The target was a YCII-related domain-containing protein from Hymenobacter, and the starting binder was a nanobody of 119 residues. Both the structures and the outcomes described below were computed at the binding interface, not measured, so real binding remains unknown.

Target sequence: MSLFAYLLQPAGGTLSCPEAAQAEAEILAAHFRHLQRLQVGHLLKLAGVGGQANFGMVLFEAESSAMAEAVMNADPLVSSGCMTAQCVPFQIVLQSMSTQLPNAA
Starting nanobody sequence: QVQLVESGGGLVQPGGSLRLSCAASGSTSGILLTGWYRQAPGEQRESVASMARFGSTDYADSVKGRFTISRDNAKNTVALQMNSLKPEDTAVYYCHALSFTSGREVDYWGQGTQVTVSS

Predicted complex (target, then binder):
């Protein structure tokens, strides 16, 4: 198991989330369920939002970079085209109290 | 838990304008959708306008072109600008948020603010 991060950003250019608010809300709800599946499986280490609440970060464990990219691409925000993301290996250099760290792998 | 507090209601003449505001507080990072519903006496509560997290909007047909929903993310507020008001717009207006909380979608409601359009 290794640690990976993907950053969610608006798709940019001409494409964005669905024009209807209900459709966008459904995609975002599905995104939260995707994160919850990672959390229940003990893979999710951190998920958060930043900027104007349209920038996200997902920190998680996966067995390989290929698996990590599959997890990123399965995220409904990515698969729907609402957002783009890049998946990168991640190493924690410093961490404050109360946050669990992945096992050394 | 999300807490919603409305303001800006009141009495206005037909053709007038009002601006409603809703401040959200508490655990707001899970909010999927924020918006406004209204309920007139003897009527069911109906959706008026909504805005999703990334800015997509919906409006009821009866208010399109007259009402505008907007948001200030820095203040966690959503506003409804109501122009060209008609007597038919008279209702209690409720701020609404749909949030993903503890693995499920949960609706939160404000206490409501009265809007009365009368000559």
């Amino acid at each position: 198991m290794s640690l990976f991060a993907y950053l969610l950003q608006p798709a940019g250019g001409t494409l964005s989330c669905p024009e209807a608010a209900q459709a966008e809300a459904e995609i975002l709800a599905a995104h939260f369920r995707h994160l919850q599946r990672l959390q229940v499986g003990h893979l999710l280490k951190l998920a958060g939002v930043g900027g104007q609440a349209n920038f996200g970060m997902v920190l998680f464990e996966a067995e390989s970079s290929a698996m990590a990219e599959a997890v990123m691409n399965a995220d409904p925000l990515v698969s729907s085209g609402c957002m783009t993301a890049q998946c990168v290996p991640f190493q924690i250099v410093l961490q404050s109290m109360s946050t669990q760290l992945p096992n050394a792998a | 838990q999300v807490q919603l507090v409305e303001s800006g209601g009141g009495l206005v003449q037909p053709g007038g304008s009002l601006r409603l505001s809703c401040a959200a507080s508490g655990s707001t990072s899970g909010i999927l959708l924020t918006g406004w519903y209204r309920q007139a006496p003897g009527e069911q509560r109906e959706s008026v306008a909504s805005m999703a997290r990334f800015g997509s909007t919906d409006y009821a047909d009866s208010v399109k072109g007259r009402f505008t929903i907007s948001r200030d993310n820095a203040k966690n507020t959503v506003a409804l600008q109501m122009n060209s008001l008609k007597p038919e717009d008279t209702a209690v207006y409720y701020c609404h948020a749909l949030s993903f909380t503890s693995g499920r979608e949960v609706d939160y409601w404000g206490q409501g603010t009265q809007v009365t359009v009368s000559s």

Residues are numbered sequentially along each chain, not by an antibody scheme. The starting nanobody was modelled against a helical stretch of the target, Ala21 to Gln36, and the loop before it, Cys17 to Ala20. From CDR1, binder Leu32 lay against target Leu28, Ala29 and Phe32, and binder Leu33 against target Ala21 and Ala25. CDR2 supplied most of the polar contacts. The backbones of binder Arg53, Phe54 and Ser56 hydrogen-bonded to target Glu24, while the side chain of binder Asp58 bonded to the backbone of target Ala21 and Gln22. From CDR3, binder Phe100 covered target Phe32 and Arg33.

The first trial carried Ser56Val/Thr57Ile in CDR2. This binder was predicted to underperform the best design so far, which was kept. Ser56 had hydrogen-bonded to target Glu24 through both backbone and side chain, and its side chain also reached the backbone of target Pro18. Val56 still packed against Glu19, Ala20, Ala21 and Glu24, but all those hydrogen bonds were gone. Ile57 made no lasting contact. A likely reason is that added hydrophobic bulk did not repay the lost polar contact with Glu24.

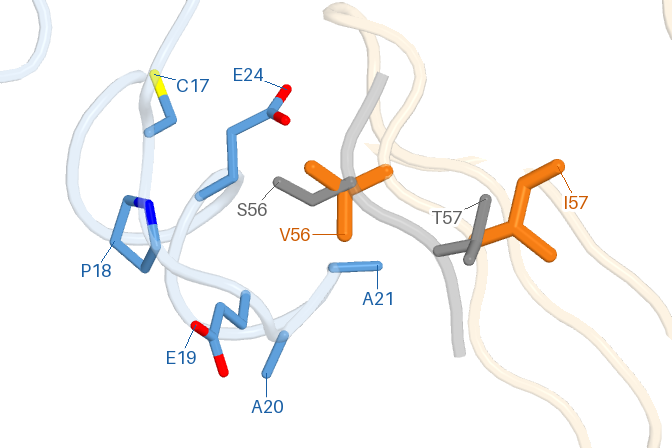
Close-up of Ser56Val/Thr57Ile, with the old side chains gray, the new ones orange and target residues Cys17, Pro18, Glu19, Ala20, Ala21 and Glu24 blue. The close-ups each come from a single predicted structure, whose polar contacts are dashed; the discussion ignores those that don't recur across predictions.

The next trial combined Leu32Glu/Asp58Glu/Glu105Thr, across all three CDRs. Predicted affinity fell far below that of the best design so far, which stayed in place. The variant could not be placed with confidence, so its contacts cannot be compared. Leu32 had occupied a greasy patch of target Leu28, Ala29 and Phe32, where a charged glutamate would be expected to fit poorly. Asp58Glu kept the charge but lengthened the side chain, and Glu105 had made only slight contact with target Ala29 and Arg33. The three effects cannot be separated.

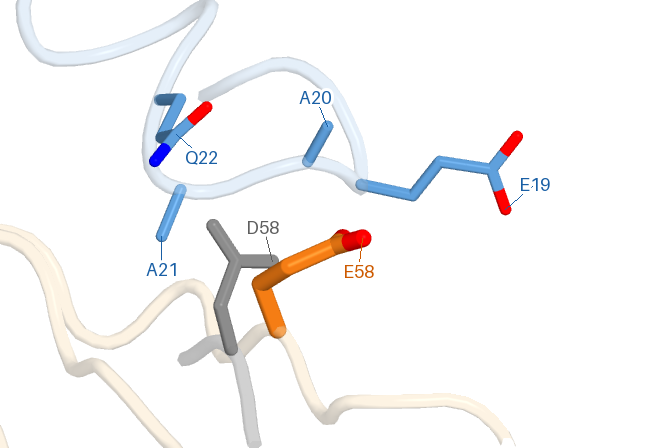
Close-up of Asp58Glu with target residues Glu19, Ala20, Ala21 and Gln22.

Another trial brought together Ser56Pro/Asp58Glu/Phe100Trp/Gly103Lys. In our computational screen, this set was predicted to weaken binding greatly, and it was not adopted. Again no reliable placement emerged. The substitutions touched the Glu24 hydrogen bonds of Ser56, the Ala21 and Gln22 backbone bonds of Asp58, and the packing of Phe100 on target Phe32 and Arg33. Proline has no backbone N–H to offer for hydrogen bonding, which may have hurt at position 56, but no single change can be blamed.

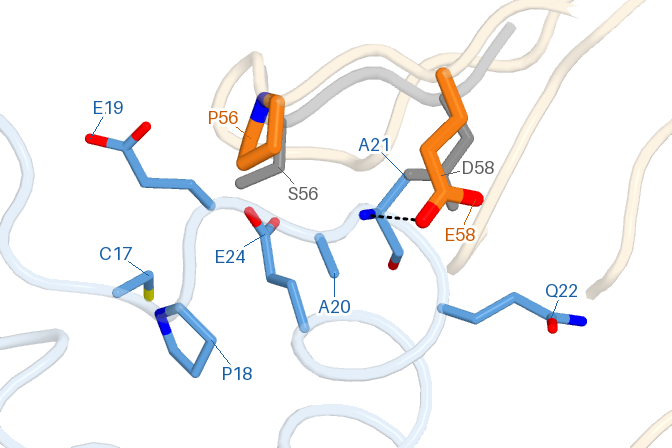
Close-up of Ser56Pro/Asp58Glu with target residues Cys17, Pro18, Glu19, Ala20, Ala21, Gln22 and Glu24.

The following trial tested Leu32Phe/Ser56Arg. With both applied, binding to the target was presumably much reduced, and the best design so far was unchanged. The model gave no dependable pose. Both replacements were larger than the originals: Phe32 faced target Leu28, Ala29 and Phe32, and Arg56 entered the crowded surroundings of Pro18 to Ala21 and Glu24. Arginine's charge could in principle suit Glu24, so excess size is the more plausible problem, though which residue caused it is unresolved.

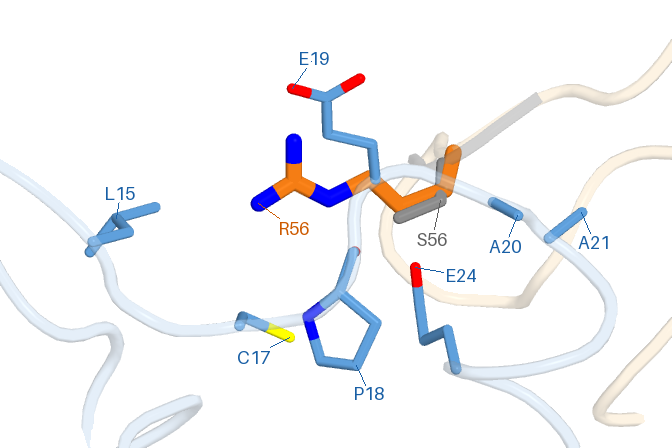
Close-up of Ser56Arg with target residues Leu15, Cys17, Pro18, Glu19, Ala20, Ala21 and Glu24.

Ser50Asp/Phe54Leu, both in CDR2, formed the next trial. This binder was predicted to match the best design so far and was not carried forward. Position 50 grazed target Ala21 before and after. Phe54 had packed on target Cys17, Glu24, Leu28, Asn54 and Leu77; Leu54 kept Cys17 and Glu24, added Met83, and retained the backbone hydrogen bond to Glu24. Leucine is smaller but still hydrophobic, which may be why the pair cost nothing overall.

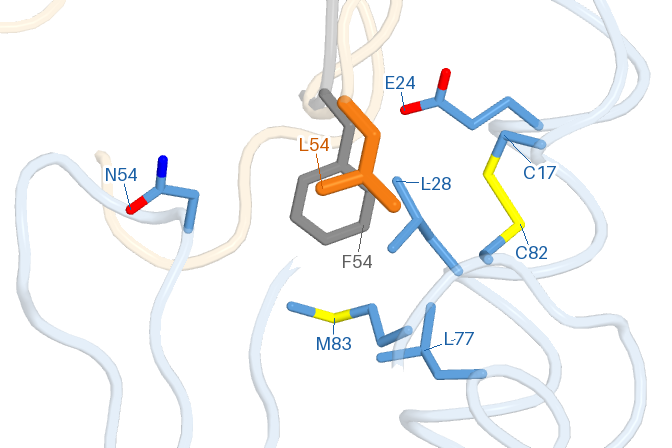
Close-up of Phe54Leu with target residues Cys17, Glu24, Leu28, Asn54, Leu77, Cys82 and Met83.

The next trial altered four CDR2 positions, Met51Leu/Phe54Ala/Gly55Leu/Asp58His. Its predicted affinity stood far below that of the best design so far, which remained the parent. No trustworthy complex was obtained. Alanine would leave much of the hydrophobic surface once covered by Phe54 exposed, while Gly55Leu added bulk beside target Glu24 and Asp58His removed the carboxylate facing Ala21 and Gln22. Any of these could have contributed.

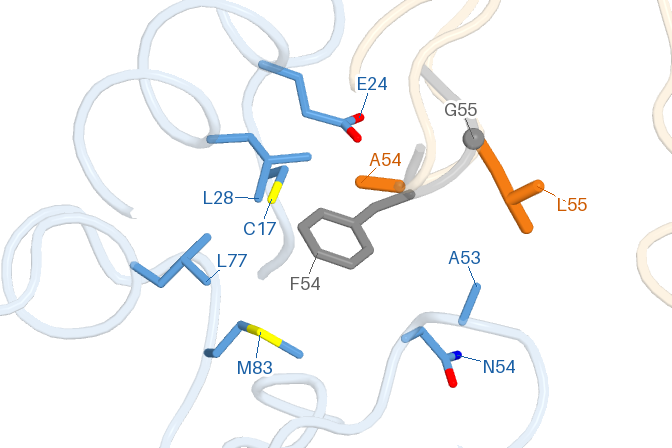
Close-up of Phe54Ala/Gly55Leu, laid onto the earlier design's pose, with target residues Cys17, Glu24, Leu28, Ala53, Asn54, Leu77 and Met83.

Leu32Gln/Ser50Thr/Gly55Glu/Gly103Lys came next. In our computational screen the set was predicted to weaken binding by a large margin, so it was set aside. The pose was too uncertain to read contacts from. Gln32 put a polar side chain against the hydrophobic patch of target Leu28, Ala29 and Phe32, and Glu55 placed negative charge near target Glu24, where repulsion would be expected. Their separate shares are unknown.

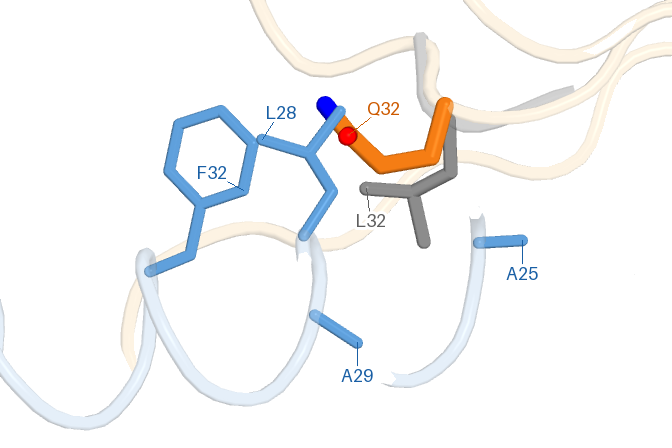
Close-up of Leu32Gln, laid onto the earlier design's pose, with target residues Ala25, Leu28, Ala29 and Phe32.

The next trial paired Phe54Leu/Ser56Gly. With these applied, binding was presumably enhanced, and this variant became the best design so far. Leu54 kept its backbone bond to target Glu24 and packed on Glu24, Leu28 and Cys82. Gly56 lost the serine side chain's bonds to Pro18 and Glu24 but kept the backbone bond to Glu24. Binder Gly55 gained a backbone bond to Glu24, and Thr57 a backbone-to-backbone bond with target Ala21. Less side-chain bulk may have let the loop settle closer, although Leu33 lost its packing on Ala21 and Ala25.

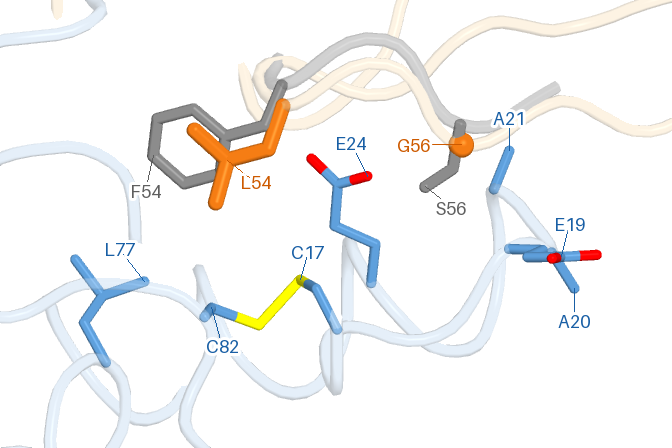
Close-up of Phe54Leu/Ser56Gly with target residues Cys17, Glu19, Ala20, Ala21, Glu24, Leu77 and Cys82.

On that new parent, a trial introduced Ser50Arg/Leu54Ile. This binder was predicted to underperform the best design so far, which was retained. Arg50 gained a hydrogen bond to target Gln22, Ile54 exchanged Cys82 for Cys17, and Leu33 recovered its packing on Ala21 and Ala25. On contacts alone the variant looks no poorer, so they do not explain the decline.

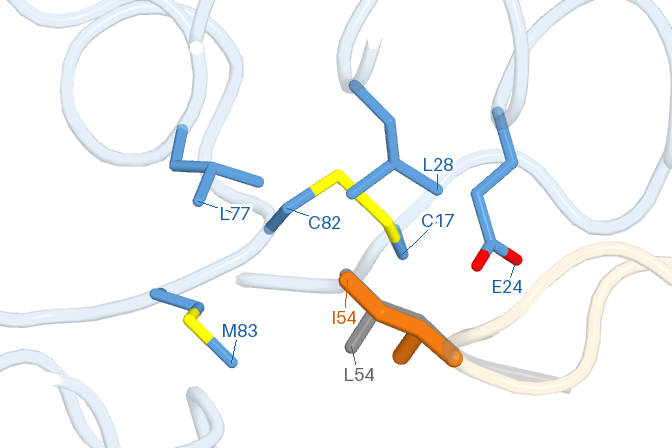
Close-up of Leu54Ile with target residues Cys17, Glu24, Leu28, Leu77, Cys82 and Met83.

The next trial changed Arg53Lys/Gly55Tyr/Gly56Met/Asp58Tyr. Predicted affinity dropped far below that of the best design so far, which stood. The complex could not be modelled confidently. Arg53, Gly55 and Gly56 had each bonded to target Glu24 through the backbone, and Asp58 had held the backbone of Ala21 and Gln22. Large side chains at three of these positions probably crowded the close approach, but the group cannot be untangled.

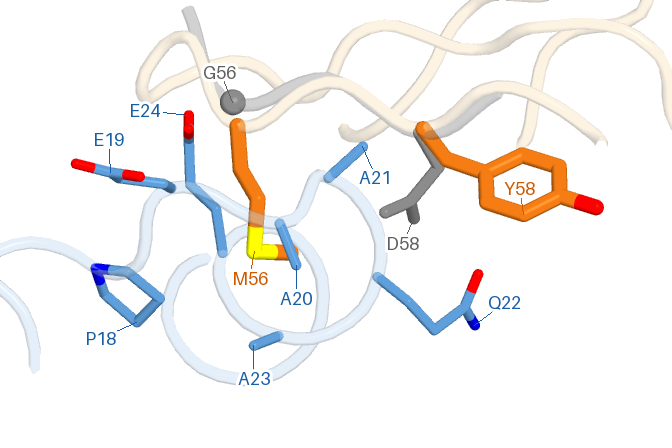
Close-up of Gly56Met/Asp58Tyr, laid onto the earlier design's pose, with target residues Pro18, Glu19, Ala20, Ala21, Gln22, Ala23 and Glu24.

Leu33Met/Gly103Asn was then tried, one change in CDR1 and one in CDR3. In our computational screen it was predicted to leave binding about unchanged, and the parent was kept. Leu33 had only grazed target Ala21 and Ala25, whereas Met33 packed on both. Asn103 likewise packed on target Gln36, which Gly103 had merely brushed. These modest gains did not register as stronger predicted binding.

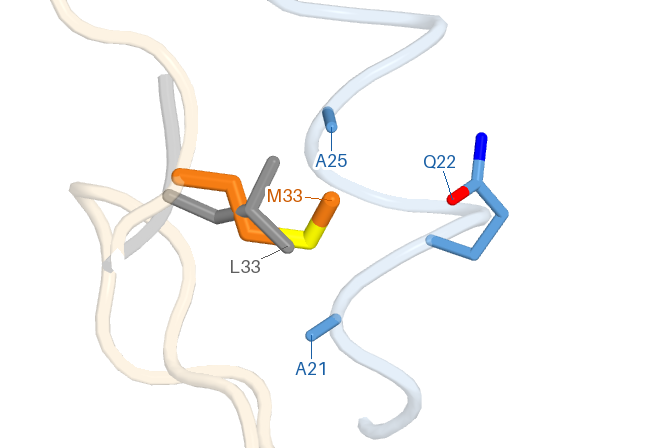
Close-up of Leu33Met with target residues Ala21, Gln22 and Ala25.

The next trial joined Thr57Leu/Phe100Met/Ser102Gly. With them applied, binding was presumably enhanced, and the variant became the best design so far. Leu57 kept a backbone-to-backbone bond with target Glu19. Met100 packed on target Ala29 and Phe32, where Phe100 had covered Phe32 and Arg33, and Gly102 lost a faint touch on Gln36. Methionine's flexible, hydrophobic side chain may suit this patch, but the credit cannot be divided.

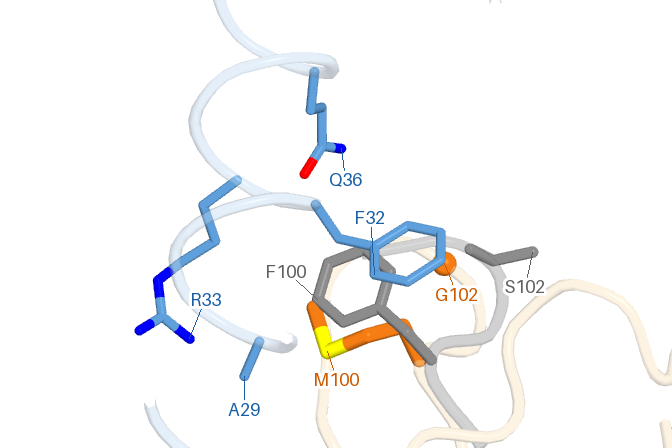
Close-up of Phe100Met/Ser102Gly with target residues Ala29, Phe32, Arg33 and Gln36.

From there, a trial applied Gly30Ile/Leu32Ile/Leu54Val/Gly56Lys. This binder was predicted to fall far short of the best design so far, which was kept. No firm pose was found. Leu32Ile was a mild change, whereas Gly56Lys put a long side chain where glycine had bonded to target Glu24 through its backbone. Size at position 56 is a reasonable suspect, not an isolated cause.

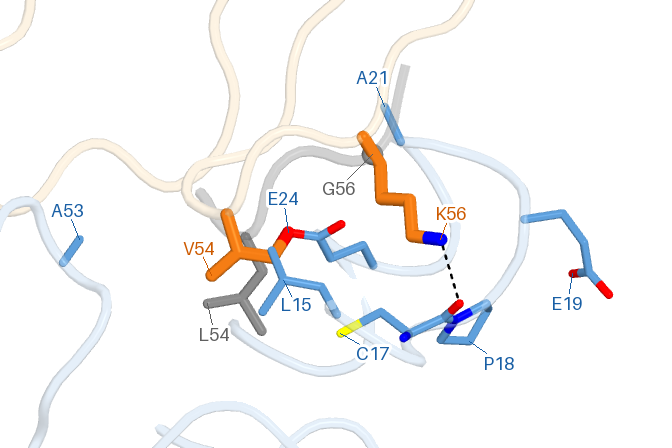
Close-up of Leu54Val/Gly56Lys with target residues Leu15, Cys17, Pro18, Glu19, Ala21, Glu24 and Ala53.

The next trial carried Ser29Trp/Leu32Ile/Leu33Met/Gly103Asn. Its predicted affinity stood above that of the best design so far, and it took over that role. Trp29 packed on target Phe32, which Ser29 had only grazed. Ile32 kept Leu28, Ala29 and Phe32 and added Ala25, while Met33 packed on Ala21, Gln22 and Ala25. Asn103 gained a backbone bond to target Arg33. Broader hydrophobic cover from CDR1 is a likely contributor, shared among several residues.

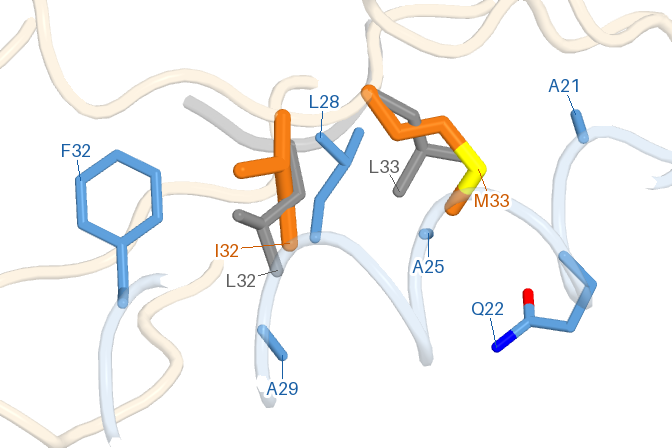
Close-up of Leu32Ile/Leu33Met with target residues Ala21, Gln22, Ala25, Leu28, Ala29 and Phe32.

Gly26Arg/Ile32Asp/Leu57Ser/Asp58Glu followed. In our computational screen this set was predicted to weaken binding severely, and it was rejected. The pose was again unreliable. Asp32 would place a charge among target Ala25, Leu28, Ala29 and Phe32, a probable penalty, but the other three changes were present too.

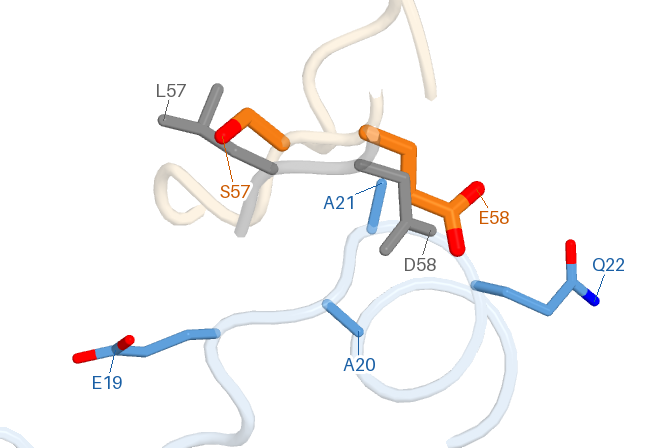
Close-up of Leu57Ser/Asp58Glu with target residues Glu19, Ala20, Ala21 and Gln22.

The last trial tested Thr28Ile/Thr101Ile. With both applied, binding was presumably maintained at about the same level, and the parent was not replaced. Neither position made lasting contact before or after. Binder Trp29 moved its packing from target Phe32 to Val49, with no clear predicted benefit.

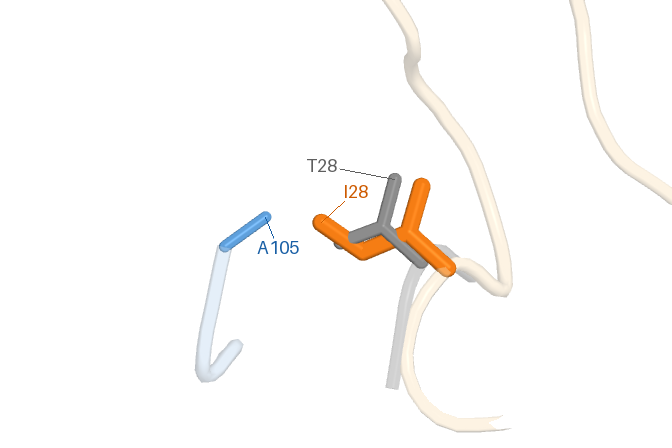
Close-up of Thr28Ile with target residue Ala105.

The overall best was therefore the variant carrying Ser29Trp/Leu32Ile/Leu33Met/Gly103Asn on top of the earlier gains, predicted to bind far better than the starting nanobody.

Final nanobody sequence: QVQLVESGGGLVQPGGSLRLSCAASGSTWGIIMTGWYRQAPGEQRESVASMARLGGLDYADSVKGRFTISRDNAKNTVALQMNSLKPEDTAVYYCHALSMTGNREVDYWGQGTQVTVSS

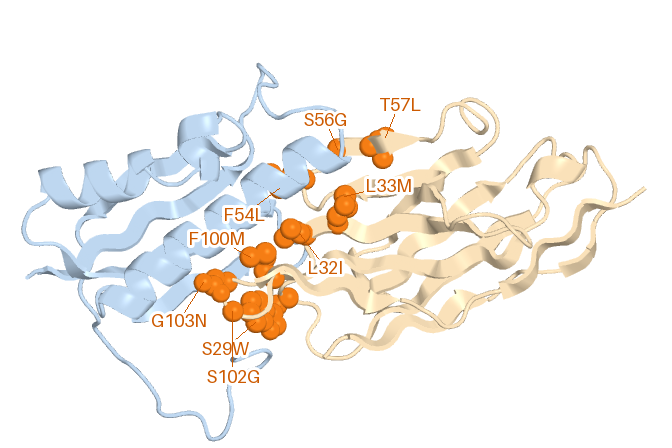
The whole final complex, target pale blue and binder pale orange, with the side chains that differ from the start as orange spheres.

For this target, the predictions favor a hydrophobic CDR1 over the helical patch: Trp29 on Phe32, Ile32 or Leu32 across Leu28, Ala29 and Phe32, and Met33 near Ala21 and Ala25. Polar or charged residues at position 32 appeared only in sets that fared far worse. In CDR2, the predictions favor leucine at position 54 and glycine at 55 and 56, leaving the backbone free to bond with Glu24; every larger residue tried at 56 in place of serine or glycine accompanied a decline. Asp58 is best kept, since glutamate, histidine and tyrosine all appeared in far weaker sets, though never alone. Leucine at 57 belonged to an improved set, isoleucine and serine to poorer ones. In CDR3, Met100 covers Ala29, Phe32 and Arg33, Asn103 is preferable to lysine, and Glu105 is worth keeping for its modelled salt bridge with Arg33. Because most substitutions were tested together, these remain preferences, not proven rules.